# Designing a nanobody against a GIY-YIG nuclease family protein

The target is a GIY-YIG nuclease family protein from Variovorax boronicumulans, and the sequence used may be just one domain of it.

Target sequence: MPRTQPDPQPAPIPAPYWLYLLECEGGVYYAGIALDVEQRFFQHVFGLGAKFTRARPPLRVLAARVYPDKGAALRAELKVKALPRIRKLAFFEADT

The binder is a nanobody of 112 residues, with the starting sequence: EVQLVESGGGLVQAGGSLRLSCVASGITSSLPAFAWYRQPPGNERDWVATIQGSNPLYADSVKGRFTVSRDNAKNTLYLQMNSLEPEDTATYYCWDVLNLIWGQGTLVTVSS

A model of the two together, with the target as the first chain:
């Protein structure tokens, strides 16, 4: 189906998405993405974030990595979630 | 205790250049998660640039004019700002995303 002219739609302003890794109670890790890591971290602290972090509250941000858009961050999140715990932190230190 | 101190702000005419510095103390190895933000008068903070490893990323409004870099030996993050425009007027902040720490900011004023 051919698309009509895209000009009437405002272009999304590109904004970086952060992929982040939390250390949570019990020494477990939680990975997520956000536009604003500080805001998202405190959402997790106040029990407004995710089921996992309500059960195991976050202690600190261990690592973060910036991506040019949400799609890139989502793809990276899937990769880091699939890694064993002992390899998750190293994901954030790799050059890609 | 982590502290970030920005410097290098000031008054500059449009078309001019400034280099901002952000010196970090108490940080071990968290520099890859550093970012520059700015807050124009009466507005919210906006993301400007980040450097991760050797890969910089910039907001569209500054791409081609600003360059972010760092000196790991000095624990310092830099923002080189060229071809400044009045719309670049803002308080510039350095942010350490891992420690959730902001610097106190350095004011940049670009006059016509």

The site on the target takes in strand residues W18 and V61 to Y67, a helix bearing V37, E38, F41 and F42, the loop residues P16 and P68, and the end of the chain from F92 onward. Numbering runs sequentially along each chain and follows no antibody scheme. Every structure and outcome here is a computed prediction, plausible but untested by experiment.

At the start, the nanobody's CDR2 loop lies against target W18 and the stretch from A64 to P68. Its CDR3 loop covers W18, A63, A64 and the helix, and its framework residues W47 and W102 meet target P16 and E38, respectively. Each round mutates the best design so far and is judged against it.

1. Does the variant with P56I and L98I lose predicted affinity for the target? No, it gains a great deal. In CDR3, binder L98 rests on target A63 and A64, and isoleucine keeps both while adding V61. Position 56, in CDR2, makes no lasting contact as either residue. Nearby, binder A33 takes over from A35 and W95 against target W18, binder L57 picks up P16, and binder V97 leaves A64. Isoleucine branches close to the backbone and may fit this hydrophobic strand more snugly, though replacing a proline could also reshape CDR2. The credit cannot be divided, and both mutations are carried forward.

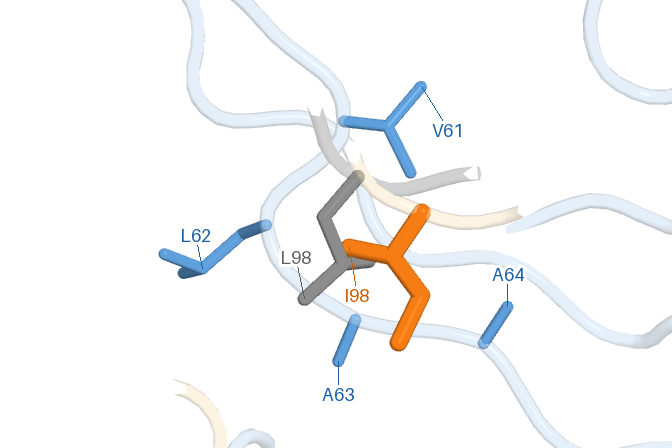
L98I beside target V61, L62, A63 and A64, with the old side chain in gray, the new one in orange and the target's residues in blue. In every panel, a dashed line is a polar contact in that particular model; the text follows the consensus of the predictions, so the two can differ.

2. How should the variant with L57M and I98R rank against the best design so far in predicted binding? Far below it. Binder L57, in CDR2, lies on target P16, and I98 on V61, A63 and A64. The variant cannot be placed on the target with any confidence, so its contacts are unknown. A long, charged arginine seems ill suited to valine and alanines, but the methionine may contribute too. Neither is kept.

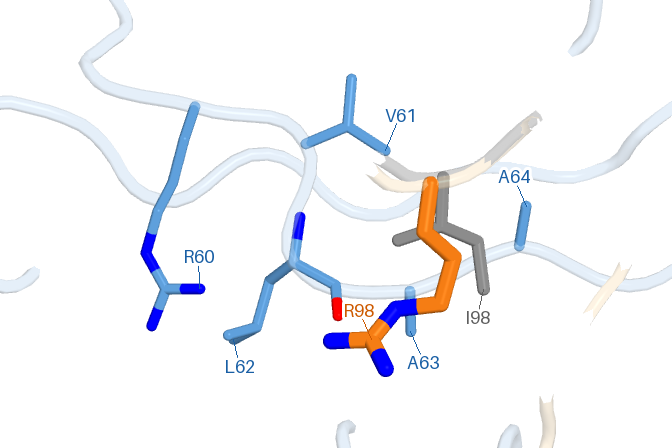
I98R near target R60 through A64, with the variant laid onto the earlier design's pose.

3. Could L31G with N55D weaken the interaction? Yes, it likely weakens it greatly. Binder L31, in CDR1, leans on target R65, E93 and D95, whereas glycine holds no stable contact. In CDR2, N55 sits against target V66, but aspartate only grazes R65, and binder L57 also loses P16. Lost packing in both loops probably explains the result, with no sign that the new charge forms a compensating salt bridge. Both mutations are dropped.

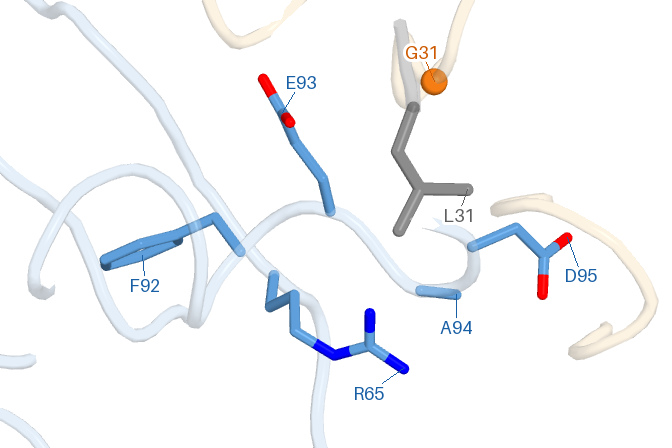
L31G with target R65, F92, E93, A94 and D95.

4. Is A33G predicted to be beneficial, detrimental or neutral? Detrimental. The methyl group of binder A33, in CDR1, sits against target W18, which glycine hardly reaches. Binder I98 also loses A64, while L57 gains P68. Even one methyl group appears useful against the broad tryptophan ring, and glycine may loosen the backbone as well. Alanine stays.

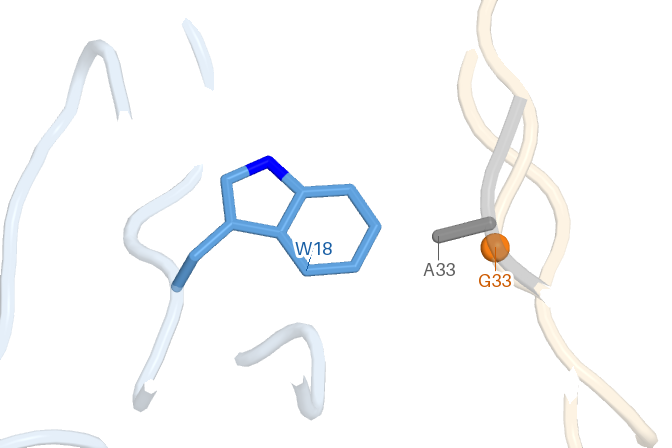
A33G next to target W18.

5. Is the I98Y variant expected to be a stronger or weaker binder than the best design so far? Much weaker. Tyrosine keeps target A63 and A64, trades V61 for L62 and forms a hydrogen bond to the backbone of A64. Binder N55 gains another, to the backbone of V66. Those additions do not account for a loss. One inference is that a large, flat ring fits this strand less well than a compact aliphatic side chain, so that extra hydrogen bonds cannot make up the difference. Isoleucine stays.

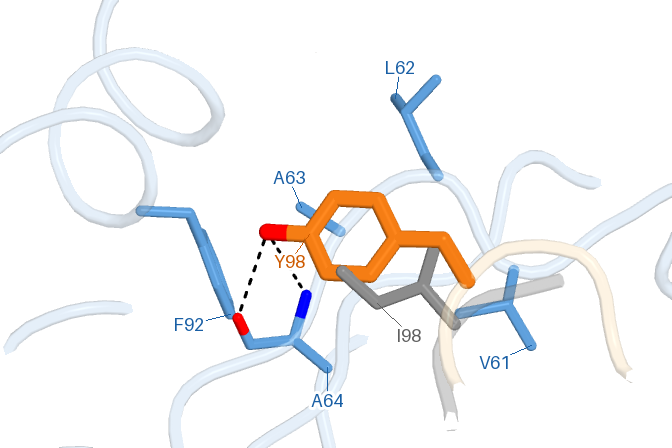
I98Y with target V61 through A64 and F92.

6. Consider I98W. Does it raise, lower or preserve predicted binding? It lowers it sharply. Tryptophan remains on target A63 and A64 and hydrogen-bonds to the A64 backbone, but gives up V61. Binder N55 again bonds to the backbone of V66, and L57 reaches P68. The resemblance to tyrosine strengthens the suggestion that aromatic bulk is a poor match here. The mutation is discarded.

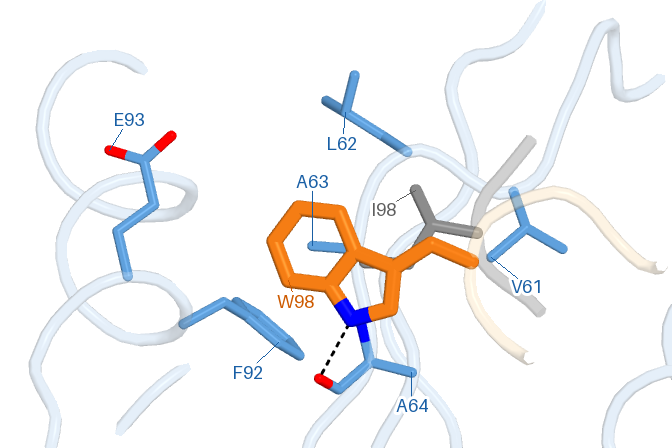
I98W with target V61 through A64, F92 and E93.

7. Does the L57Y variant lose affinity in the model? No, it gains affinity. In the best design so far, binder L57 rests only on target P16, while tyrosine spans P16, V66 and P68. Binder W47 also picks up target P14. Aromatic rings often stack well against prolines, and this one seems broad enough to bridge two of them and the neighboring valine. L57Y is carried forward.

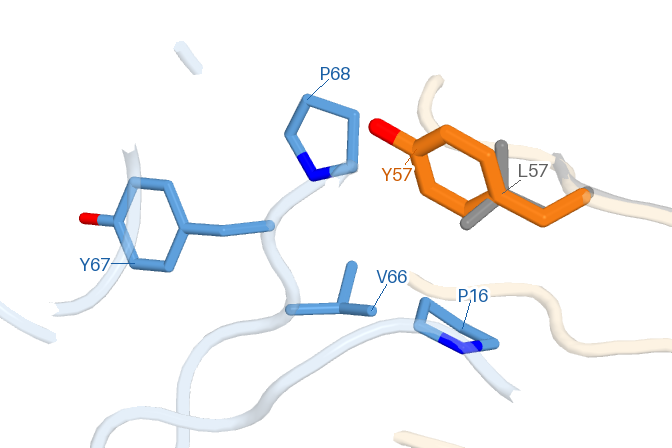
L57Y among target P16, V66, Y67 and P68.

8. Where should the variant with S30I and L100G rank in predicted binding? Far below the best design so far. In CDR1, isoleucine turns the faint contact of binder S30 with target E93 into real packing. In CDR3, however, L100 lies against target E38, F41 and V61, and glycine retains only a trace of contact with E38. Uncovering that largely hydrophobic patch is the likelier cause, although the two changes are not separated. Neither is kept.

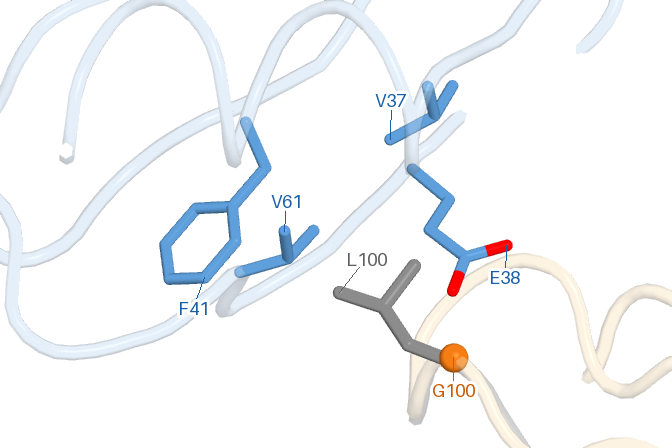
L100G with target V37, E38, F41 and V61.

9. Could L100S weaken the interaction? Yes, it likely does. Serine makes a hydrogen bond to target E38 but lacks the leucine's packing on E38, F41 and V61. Binder N55 also loses its hold on V66. With position 100 changed alone, the result suggests that covering the phenylalanine and valine is worth more than a polar link to the glutamate. Leucine stays.

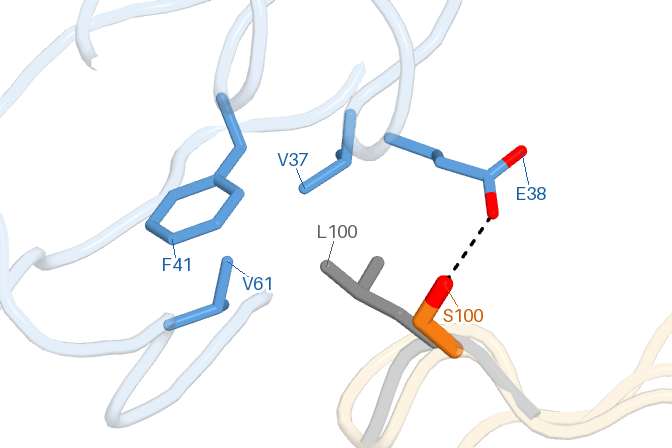
L100S with target V37, E38, F41 and V61.

10. Is T50I with L100E beneficial, detrimental or neutral in the prediction? Strongly detrimental. Binder position 50, in CDR2, lies on target W18 as either threonine or isoleucine. Glutamate at 100 keeps only target E38, losing F41 and V61, and binder W47 loses A15. Placing a negative charge beside another while giving up hydrophobic packing is a plausible cause, though the extra bulk at 50 may also matter. Both are dropped.

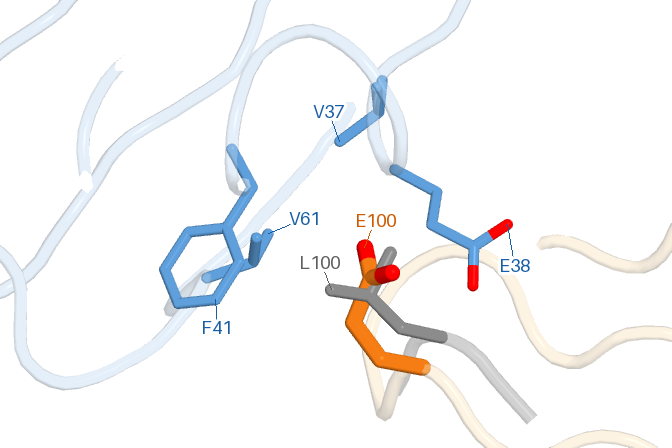
L100E with target V37, E38, F41 and V61.

11. Is the variant with G53Y and N55Q a stronger or weaker predicted binder? Much weaker. Both mutations are in CDR2. Tyrosine at 53 just brushes target D95, as glycine does, and glutamine at 55 stays on target V66 and adds a hydrogen bond to its backbone. Meanwhile, target D95 loses its packing with binder L31 and its backbone hydrogen bond with binder S54, and binder W47 leaves P14. The larger side chains may disturb the loop, perhaps because it needs the flexibility of glycine. Neither is retained.

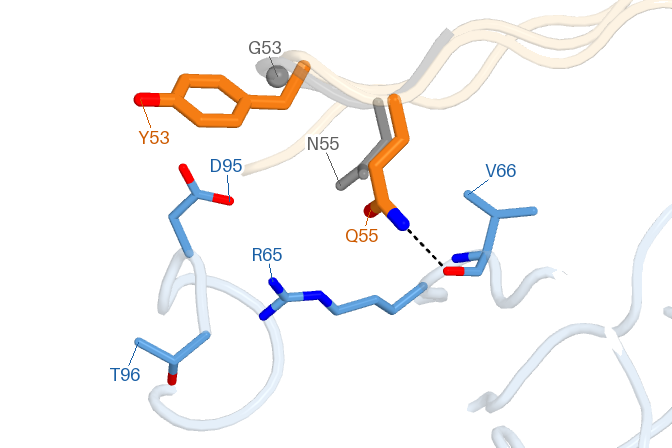
N55Q and G53Y near target R65, V66, D95 and T96.

12. Consider I98L with N99Q. Does the pair raise, lower or preserve modelled binding? It lowers it greatly. At this stage binder I98 sits on target A63 and A64, and leucine does the same. Its CDR3 neighbor at 99 has no lasting contact as asparagine or glutamine. The contacts therefore leave the loss unexplained. A preference for isoleucine over leucine would agree with round 1, but both comparisons include a second mutation. The pair is discarded.

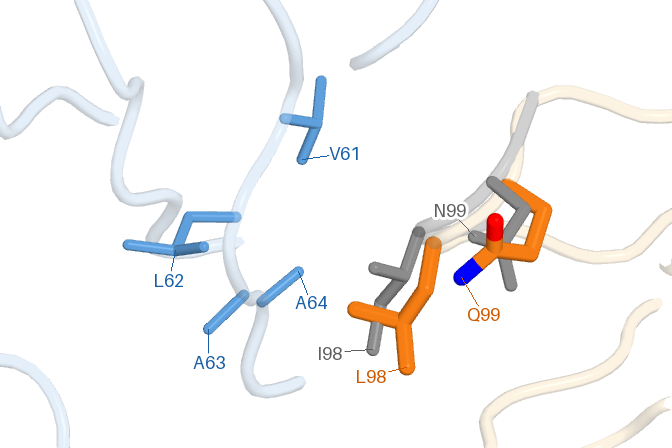
I98L and N99Q with target V61, L62, A63 and A64.

13. Does the variant with W95F and L100M lose predicted affinity? No, it gains affinity. In CDR3, phenylalanine at 95 lies against target E38 just as tryptophan does, and methionine at 100 keeps the leucine's partners, E38, F41 and V61. Binder W47 loses P14 and N55 loses V66, so the contacts offer no clear reason for the gain. A smaller ring and a flexible hydrophobic chain may settle more comfortably against the helix. Both mutations are carried forward, with neither credited alone.

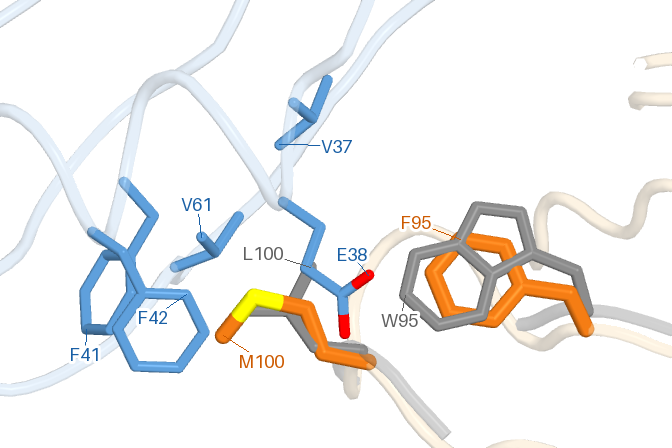
L100M and W95F with target V37, E38, F41, F42 and V61.

14. How should the S54D variant rank in predicted binding? About level with the best design so far. Binder S54, in CDR2, only skims target T96, and aspartate makes no stable contact. Binder W102 gains some packing on target E38. Position 54 seems to lie at the rim of the interface, where a charge can face water at little cost. With no clear advantage to the change, serine stays.

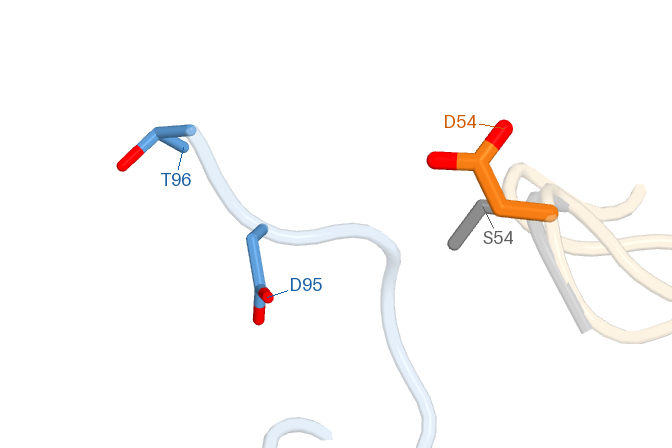
S54D near target D95 and T96.

15. Could S54T with I98F weaken the interaction? Yes, a large loss is predicted. Threonine gives up the serine's marginal contact with target T96, and phenylalanine lies on target A63 and A64 as isoleucine does. These contacts say little about the cause. Since position 54 tolerates aspartate, while tyrosine and tryptophan each fare badly at 98, suspicion falls mainly on the aromatic ring. Neither mutation is kept.

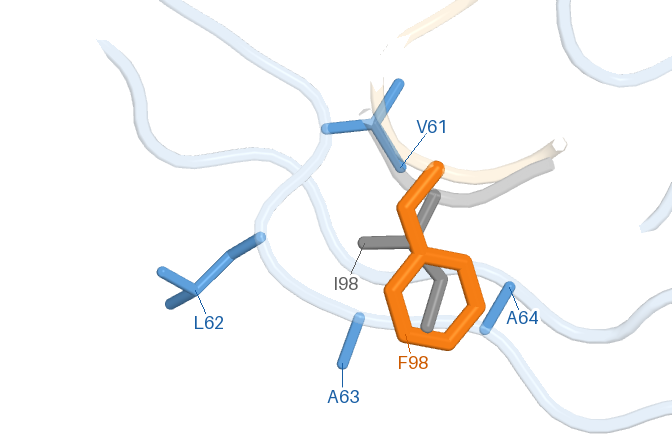
I98F with target V61, L62, A63 and A64.

16. Is L31D with V97D expected to be beneficial, detrimental or neutral? Severely detrimental. By now binder L31 makes only glancing contact with target F92, E93 and A94, while V97, in CDR3, nestles against target W18 and V37. The variant yields no reliable bound arrangement. Aspartate at 97 would put a charge against hydrophobic side chains, and aspartate at 31 would sit near the acidic E93, so either could contribute. Both are dropped.

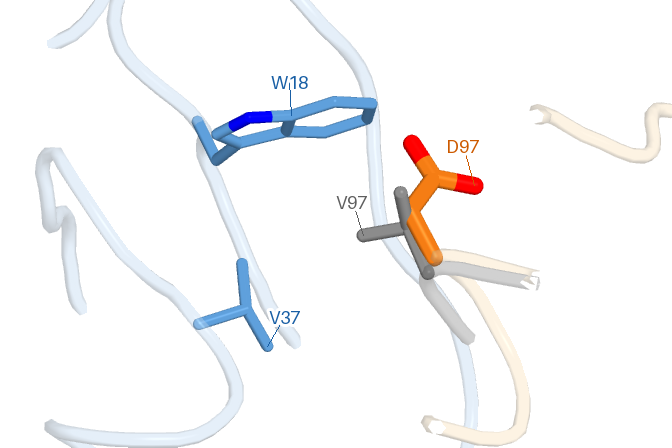
V97D beside target W18 and V37, with the variant laid onto the earlier design's pose.

The best design overall is the one from round 13, which carries P56I, L57Y, W95F, L98I and L100M. It is predicted to bind far better than the starting nanobody, and its interface is modelled with confidence.

Final sequence: EVQLVESGGGLVQAGGSLRLSCVASGITSSLPAFAWYRQPPGNERDWVATIQGSNIYYADSVKGRFTVSRDNAKNTLYLQMNSLEPEDTATYYCFDVINMIWGQGTLVTVSS

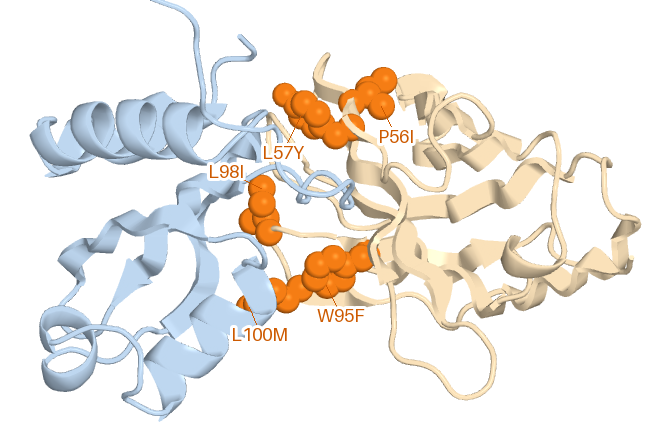
The whole final complex, with the target in pale blue, the binder in pale orange and the side chains that differ from the start as orange spheres.

For this target, the predictions favor a mostly hydrophobic binding surface with side chains sized to each patch. Binder A33, T50 and V97 surround target W18, with V97 also reaching V37. Position 98 does best with compact isoleucine on target A63 and A64. Position 100 needs a hydrophobic chain such as leucine or methionine across target E38, F41 and V61, and the best design pairs methionine with phenylalanine at 95. Position 57 is where a larger ring helps, with tyrosine bridging target P16, V66 and P68 while binder W47 covers A15 and P16. Hydrogen bonds from binder Q52 to the backbone of target A64 and V66, and from binder W102 to target E38, complete the interface.

The predictions argue against aromatic rings at binder position 98, glycine at 33, and trading hydrophobic coverage at 100 for a small polar side chain. Charges at 97, 98 or 100, glycine at 31 or 100, and enlargement of 53 and 55 also look unfavorable, though that evidence comes only from paired mutations. A new hydrogen bond is no guarantee of better predicted binding here, especially when it comes at the expense of close packing.